# Mutational analysis of a nanobody designed against a six-bladed beta-propeller

The target is a six-bladed beta-propeller from a Chloroflexota bacterium.

Target sequence, possibly a single domain of the protein: MAPRRSVYVADYGNYRVQRFTSEGVFVSNWGTQGSGDGQFNSASGITIASDGNVYVSDYNNNRVQKFTEHGVYVVAWGTAGAGDGQFSATLGNVAVAPDGSVYVVDGGISRIQKFSEVP

Starting nanobody, numbered sequentially along the chain: QVQLQESGGGVVGPGGSLRLACAFSGRISDIKALAWFRQTPGEERDFVAAIYGRGRIVSYGDFVEGRFTITRDNAKNTVNLQMNFLKPEDTADYYCAAIGRYNRNYEYDYWGQGTQVTVSS

Structure prediction before any mutation:
Amino acid sequence: MAPRRSVYVADYGNYRVQRFTSEGVFVSNWGTQGSGDGQFNSASGITIASDGNVYVSDYNNNRVQKFTEHGVYVVAWGTAGAGDGQFSATLGNVAVAPDGSVYVVDGGISRIQKFSEVP
Amino acid sequence: QVQLQESGGGVVGPGGSLRLACAFSGRISDIKALAWFRQTPGEERDFVAAIYGRGRIVSYGDFVEGRFTITRDNAKNTVNLQMNFLKPEDTADYYCAAIGRYNRNYEYDYWGQGTQVTVSS
């Protein structure tokens, strides 16, 4: 049995992520408008990894941000561009593989980049 | 306003190992990413590896195939490239590079002078 723990919603217009129980009961939220750690300028995509960590595509900041399941900022990466480690203005979905590799889709140029975390 | 200086290059036999280091200084808080590139004469620069998120996130060029490891030591302000199982094809000048906080072009802002790696057959 793999009980559903939480649902995370990107609240695009309010520059935040909201967390609910699987029954839809509000738990918490986080985020404010900006480009600092834990801030957003368009939280456009959310992926929850198997370890419970939350990855958010921060569209207008051309980056991905990682948070714990409780919304605690862990790390962010990315800059605007088409080079290695950079994201275009159409930053898309993030996928997290079982081995912890992070694949970032840059939909505007049809590119996928692979990133890994340092233990 | 960021200075980069490579070291650790040298001559090694096939299958050998080298550890390159890149000291970075100046406006370090502006650094968003650090990377290694390599170049042979007459060729375009090849992406080797990059490190992001204050040392927590890495990516590698396809030709690396698990042989190289990039790390960042924030206490010493260095980024290192451990190179194992070296092949003659790895012979090149290796360059350290950085992207600053205010980067608005699609290129690395800061470059070191390079360090030569020679893998003799």

All structures and changes in binding described here are computational predictions rather than experimental observations.

## 1. V58→I

The first mutant carries V58→I in the nanobody's CDR2, and predicted affinity is essentially unchanged. Both residues form a backbone-to-backbone hydrogen bond with target S116 and rest against it. Isoleucine loses valine's contact with target V118, while the backbone of binder Y106 gains a hydrogen bond to target Q86. The extra carbon brings no evident net benefit, and the starting design remains the incumbent, the best design so far.

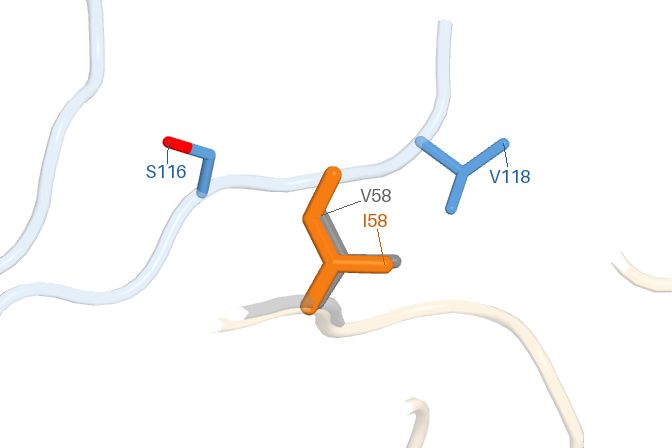
V58→I beside target S116 and V118, with the old side chain in gray, the new one in orange and target residues in blue. Each close-up shows one of several predicted models, with close polar atoms joined by dashes; the text counts only contacts that most of the models share.

## 2. R56→S

With R56→S in CDR2, predicted affinity falls sharply. Arginine lies against target V74 and V75, hydrogen-bonds to the V74 backbone, and pairs its own backbone with that of target V118. The mutant cannot be placed reliably on the target, so its contacts are unknown, but serine is probably too short to replace arginine's side-chain interactions.

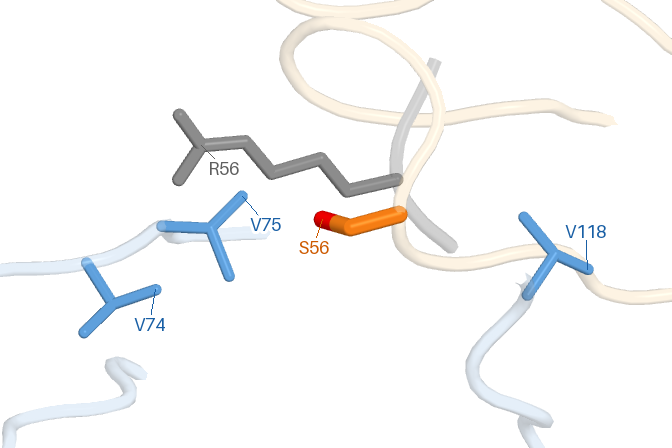
R56→S with target residues V74, V75 and V118.

## 3. Y52→F

The CDR2 mutation Y52→F leaves predicted affinity about level. Phenylalanine meets target W77, G85 and F115 just as tyrosine does, and binder S59 gains a hydrogen bond to the backbone of target K114. The tyrosine hydroxyl therefore appears dispensable on this largely aromatic patch. The incumbent is retained.

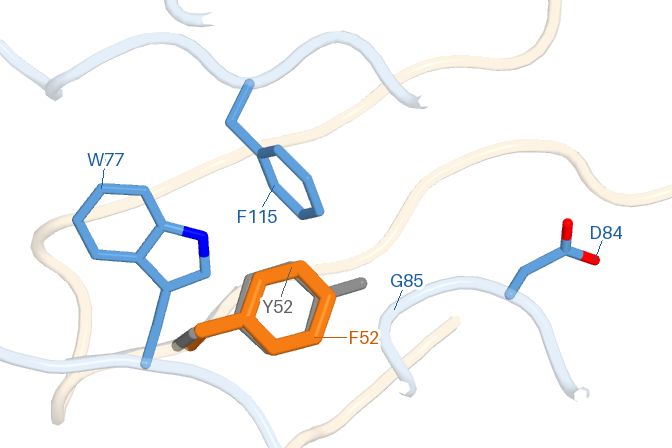
Y52→F among target residues W77, D84, G85 and F115.

## 4. Y52→I

Predicted affinity is far lower for Y52→I. The ring that contacts target W77, G85 and F115 is removed, and no dependable model of the complex emerges. Hydrophobicity alone seems insufficient here: isoleucine may have the wrong size or shape for the patch.

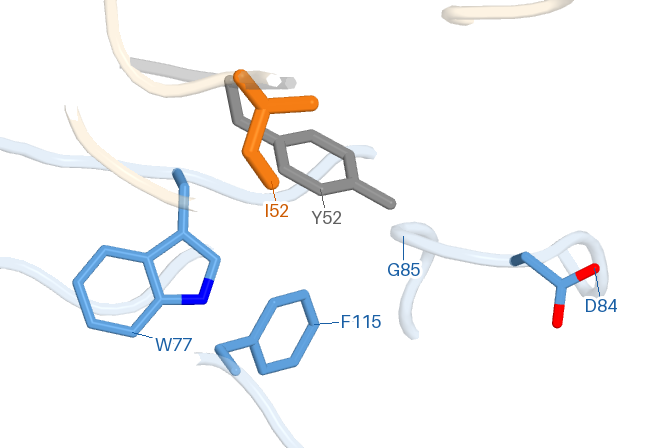
Y52→I among target residues W77, D84, G85 and F115.

## 5. G53→N

At the next CDR2 position, G53→N makes predicted affinity fall steeply. Glycine only grazes target V75 and A76, and the asparagine mutant has no well-defined bound arrangement. A residue with little contact can still matter, since glycine fits tight spaces and permits backbone angles that strain other amino acids.

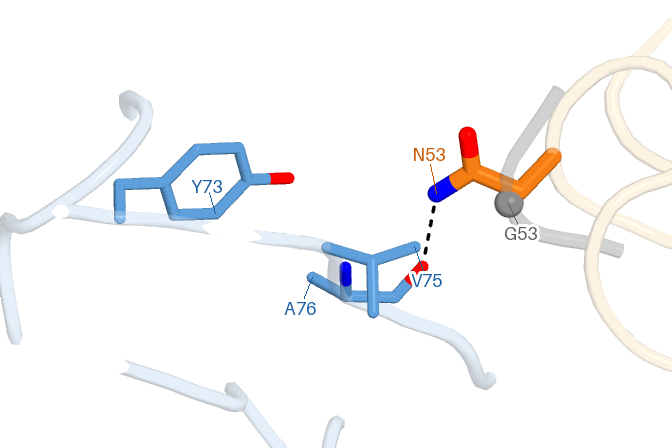
G53→N near target Y73, V75 and A76.

## 6. R56→N

The mutant R56→N has much lower predicted affinity. How it would sit on the target is unresolved. Asparagine can donate hydrogen bonds but, like serine, lacks arginine's length and charge. Together these mutants suggest that a polar group is not enough, and that the side chain must reach the backbone of target V74 while lying along the adjacent valine surface.

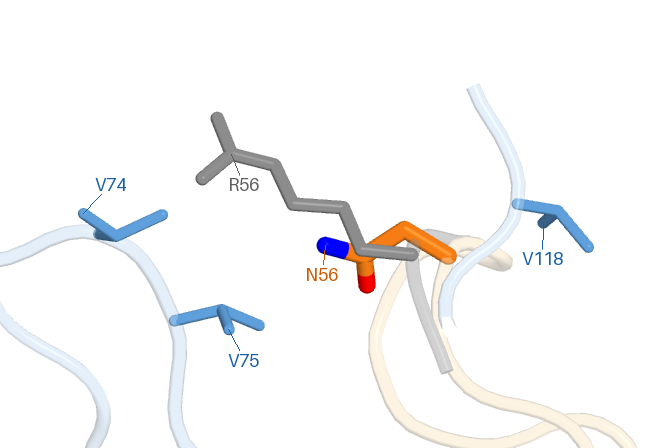
R56→N with target residues V74, V75 and V118.

## 7. Y52→L

With Y52→L, predicted affinity rises, and this mutant becomes the incumbent. Leucine keeps the contacts with target W77 and F115 and gives up that with G85. Binder S59 gains a hydrogen bond to the backbone of target K114, but this also appears in the neutral phenylalanine mutant and is unlikely to explain the rise alone.

An aromatic ring is evidently unnecessary at position 52. Leucine, tyrosine and phenylalanine all branch at the gamma carbon, whereas isoleucine branches at the beta carbon, next to the backbone. The site may require an uncrowded side-chain base, with leucine's compact tip fitting the aromatic patch best.

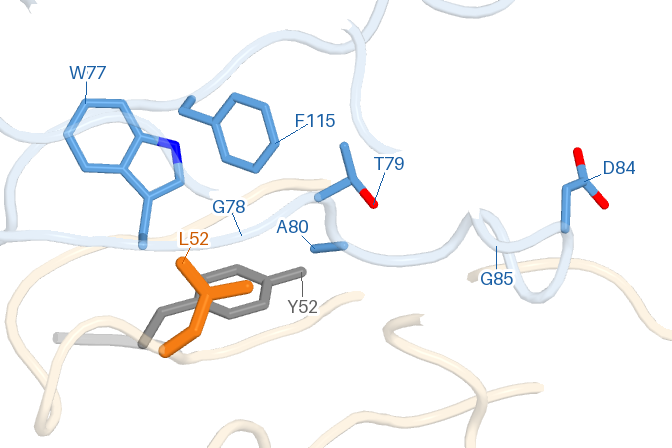
Y52→L with surrounding target residues, including W77, G85 and F115.

## 8. I57→L

Adding I57→L in CDR2 to the L52 incumbent gives far lower predicted affinity. Isoleucine nestles among target V75, W77, F115 and E117, all in beta strands, whereas the leucine mutant yields no trustworthy complex. Since these residues are isomers of similar hydrophobicity, shape is the likely cause. The preference is the reverse of that at binder position 52.

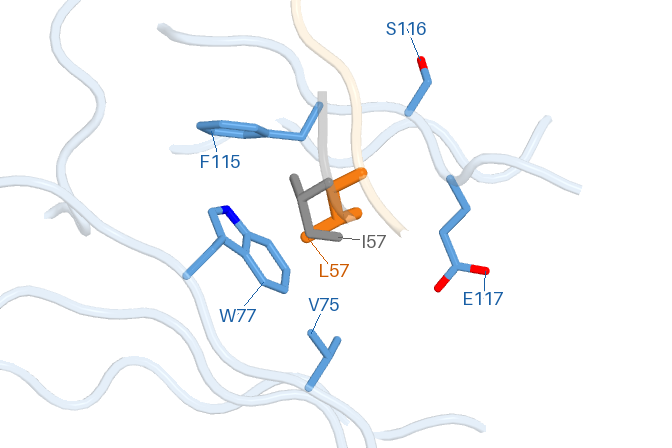
I57→L against target V75, W77, F115, S116 and E117.

## 9. G53→S

Predicted affinity falls heavily with G53→S. In the incumbent, glycine lightly brushes target V75, A76 and W77; with serine, the nanobody's placement becomes uncertain. That so small a side chain fares badly suggests that either there is almost no room here or the loop depends on glycine's flexibility.

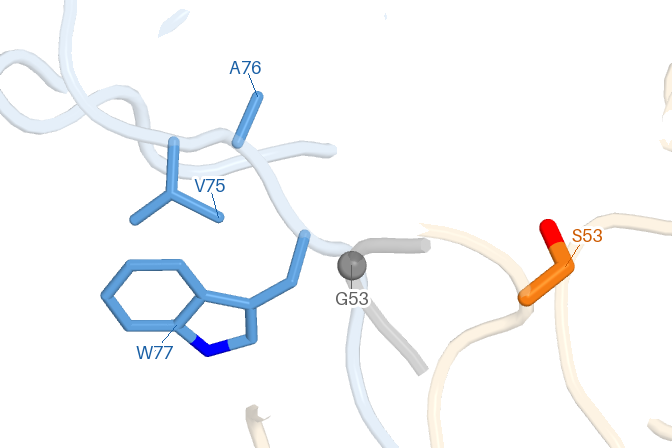
G53→S laid onto the incumbent's pose, near target V75, A76 and W77.

## 10. G53→M

For G53→M, predicted affinity is far below the incumbent's. Methionine could in principle suit the nonpolar surface of target V75, A76 and W77, which glycine only skims, yet no credible bound structure results. Polar and hydrophobic replacements thus fare alike, pointing to geometry rather than side-chain chemistry.

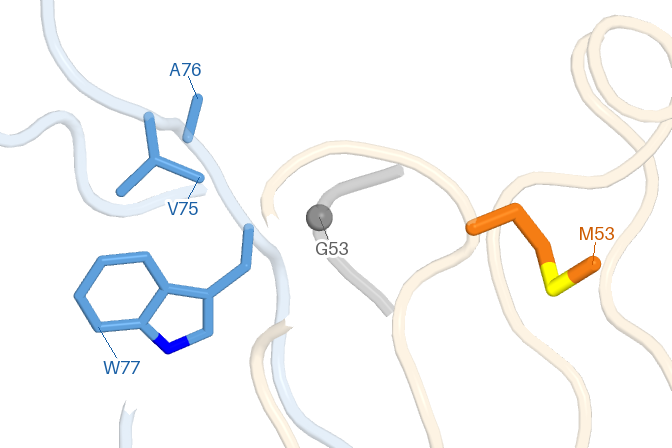
G53→M superposed on the incumbent's pose, near target V75, A76 and W77.

## 11. V58→T

The mutation V58→T lowers predicted affinity. Threonine preserves the backbone hydrogen bond with target S116 but loses valine's packing against that residue. The side chains are similar in shape, differing by a hydroxyl in place of a methyl group. Given that isoleucine is tolerated, nonpolar contact appears to add something to the backbone pairing.

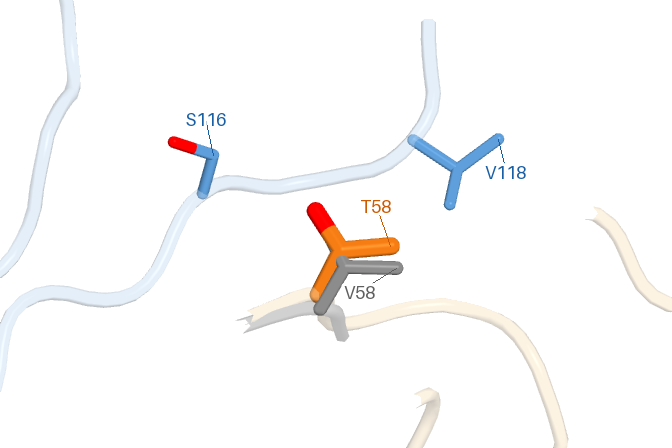
V58→T beside target S116 and V118.

## 12. Y106→L

In CDR3, Y106→L makes predicted affinity rise sharply, and the new incumbent carries both L52 and L106. Tyrosine in the previous incumbent makes only glancing contact with target T79 and G83, whereas leucine settles against target A80 and G81. These small loop residues offer a surface of methyl group and backbone, which a compact aliphatic side chain can plausibly approach more closely than a rigid ring.

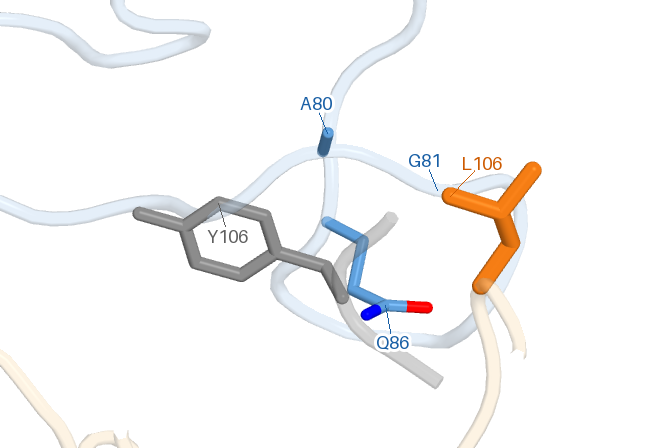
Y106→L with the previous binder laid onto the new pose, beside target A80, G81 and Q86.

## 13. E107→L

At the neighbouring CDR3 position, E107→L gives much lower predicted affinity. Glutamate and leucine both make only marginal contact with target Q86, so the contacts do not explain the loss. Glutamate might help maintain the loop's conformation, but this is conjecture.

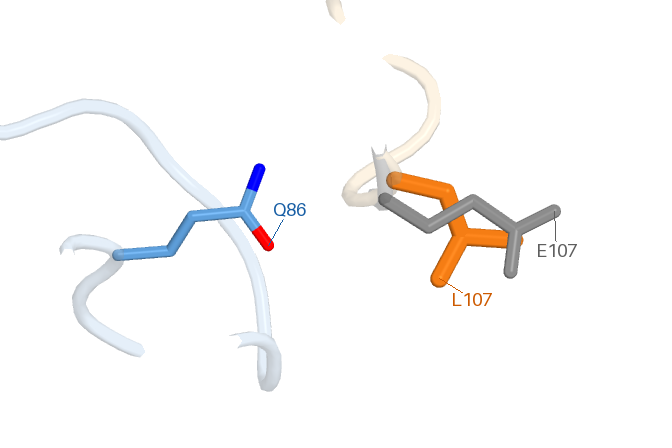
E107→L near target Q86.

## 14. L52→I

When the incumbent receives L52→I, predicted affinity falls steeply. Leucine sits against target W77 and F115, while the isoleucine mutant again lacks a reliable binding mode. The same result now holds with either tyrosine or leucine at binder position 106, strengthening the inference that beta branching is poorly accommodated at position 52.

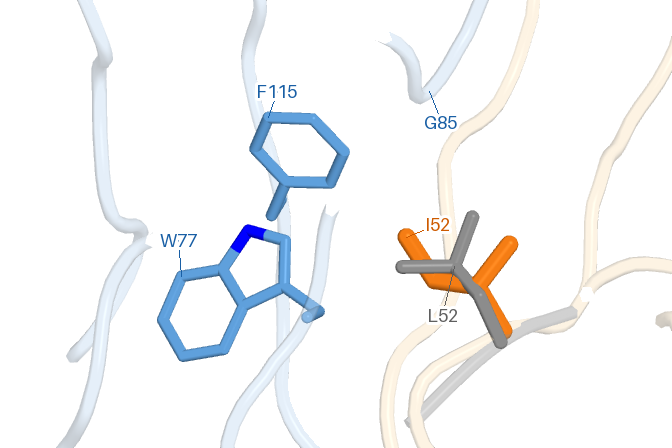
L52→I with target residues W77, G85 and F115.

## 15. G55→W

Predicted affinity is far lower with G55→W in CDR2. Glycine has only a faint contact with target V118, and the mutant's position on the target cannot be established. Lost contact can hardly account for so large an effect. The bulky indole may instead disturb the turn that presents binder R56 and I57.

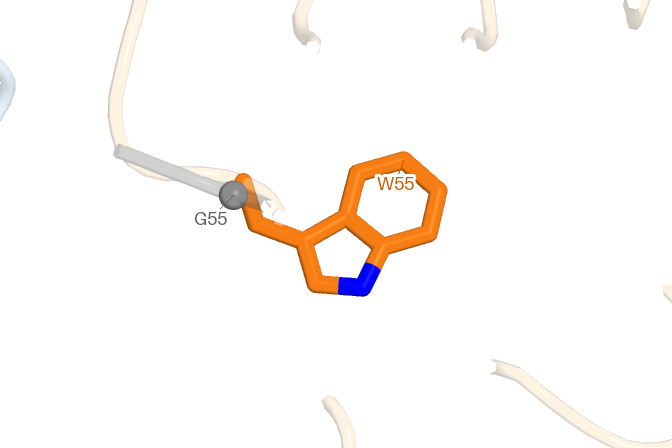
G55→W, with no target residue close enough to be drawn.

## 16. I57→T

A large fall in predicted affinity follows I57→T. Isoleucine spans target V75, W77, F115 and E117, and no convincing complex is obtained with threonine. This residue retains beta branching but is shorter and more polar. Taken with the leucine mutant, the result suggests that the site needs both isoleucine's shape and its nonpolar bulk.

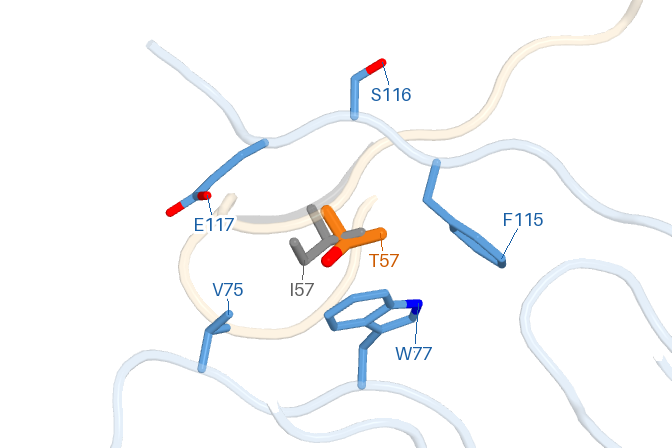
I57→T laid onto the incumbent's pose, against target V75, W77, F115, S116 and E117.

## 17. G55→L

The mutant G55→L shows greatly lowered predicted affinity. Its bound geometry is uncertain, and glycine's slight contact with target V118 offers little explanation. Because leucine fares badly as well as tryptophan, the turn may need glycine itself, although small replacements remain untested.

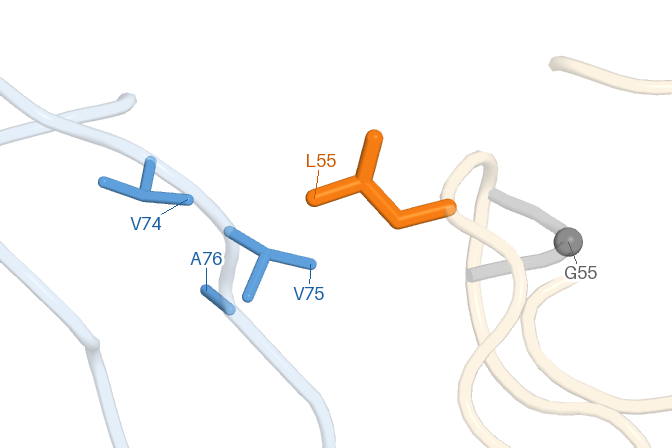
G55→L superposed on the incumbent's pose, near target V74, V75 and A76.

## 18. L106→Q

With L106→Q in CDR3, predicted affinity falls, and leucine is retained. Both residues lie against target A80 and G81, so a change of partners is not the cause. Glutamine's amide probably pays a cost for shedding water at this surface, with no modelled hydrogen bond to the target in compensation.

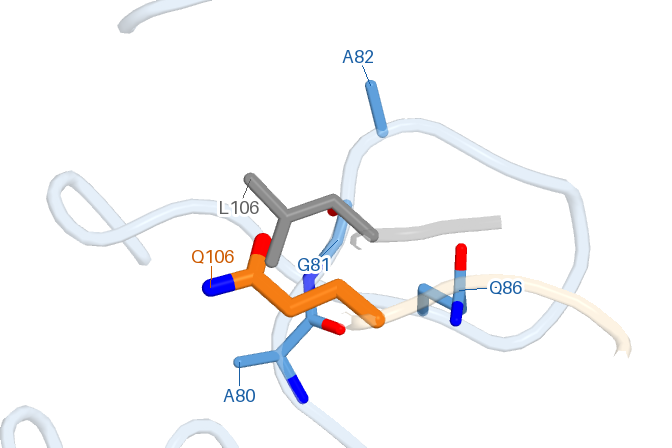
L106→Q beside target A80, G81, A82 and Q86.

## The final design and the target's preferences

The best design combines Y52→L and Y106→L, and its predicted affinity is far higher than that of the starting nanobody.

Final sequence: QVQLQESGGGVVGPGGSLRLACAFSGRISDIKALAWFRQTPGEERDFVAAILGRGRIVSYGDFVEGRFTITRDNAKNTVNLQMNFLKPEDTADYYCAAIGRYNRNLEYDYWGQGTQVTVSS

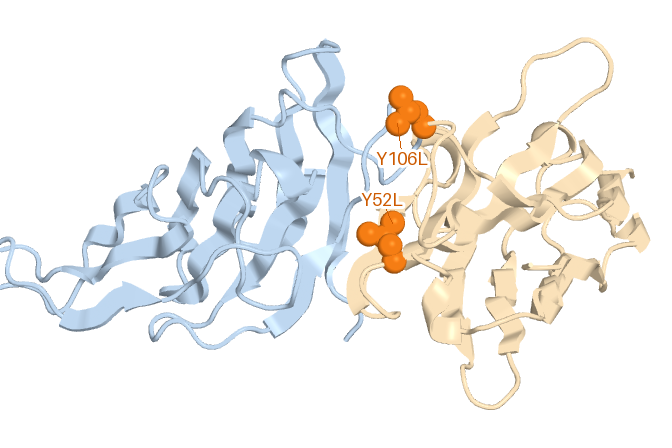
The final complex, with the target in pale blue, the binder in pale orange and the side chains from Y52→L and Y106→L as orange spheres.

The interface is modelled with confidence and centres on CDR2. Binder L52 and I57 cover target W77 and F115, while binder R56, V58 and S59 hydrogen-bond to the target backbone at V74, V118, S116 and K114. Binder L106 adds packing against the target loop at A80 and G81.

Around this core, binder K32, F47 and I99 contact target T79, D84 and Q86, respectively. Binder R54 forms a salt bridge with target D37, and binder Y108 hydrogen-bonds to the backbone of target D84. No mutant tests these surrounding residues, or binder S59.

The predictions favor a binder with precisely shaped hydrophobic side chains: leucine at 52, isoleucine at 57, valine or isoleucine at 58, and leucine rather than tyrosine or glutamine at 106. They also favor the long arginine at 56, glycines at 53 and 55, and glutamate over leucine at 107. They argue against beta branching at 52, short polar residues at 56, added side chains at the glycines, and polar replacements at 57, 58 or 106. Above all, they indicate that leucine and isoleucine are not interchangeable against this target's aromatic patch.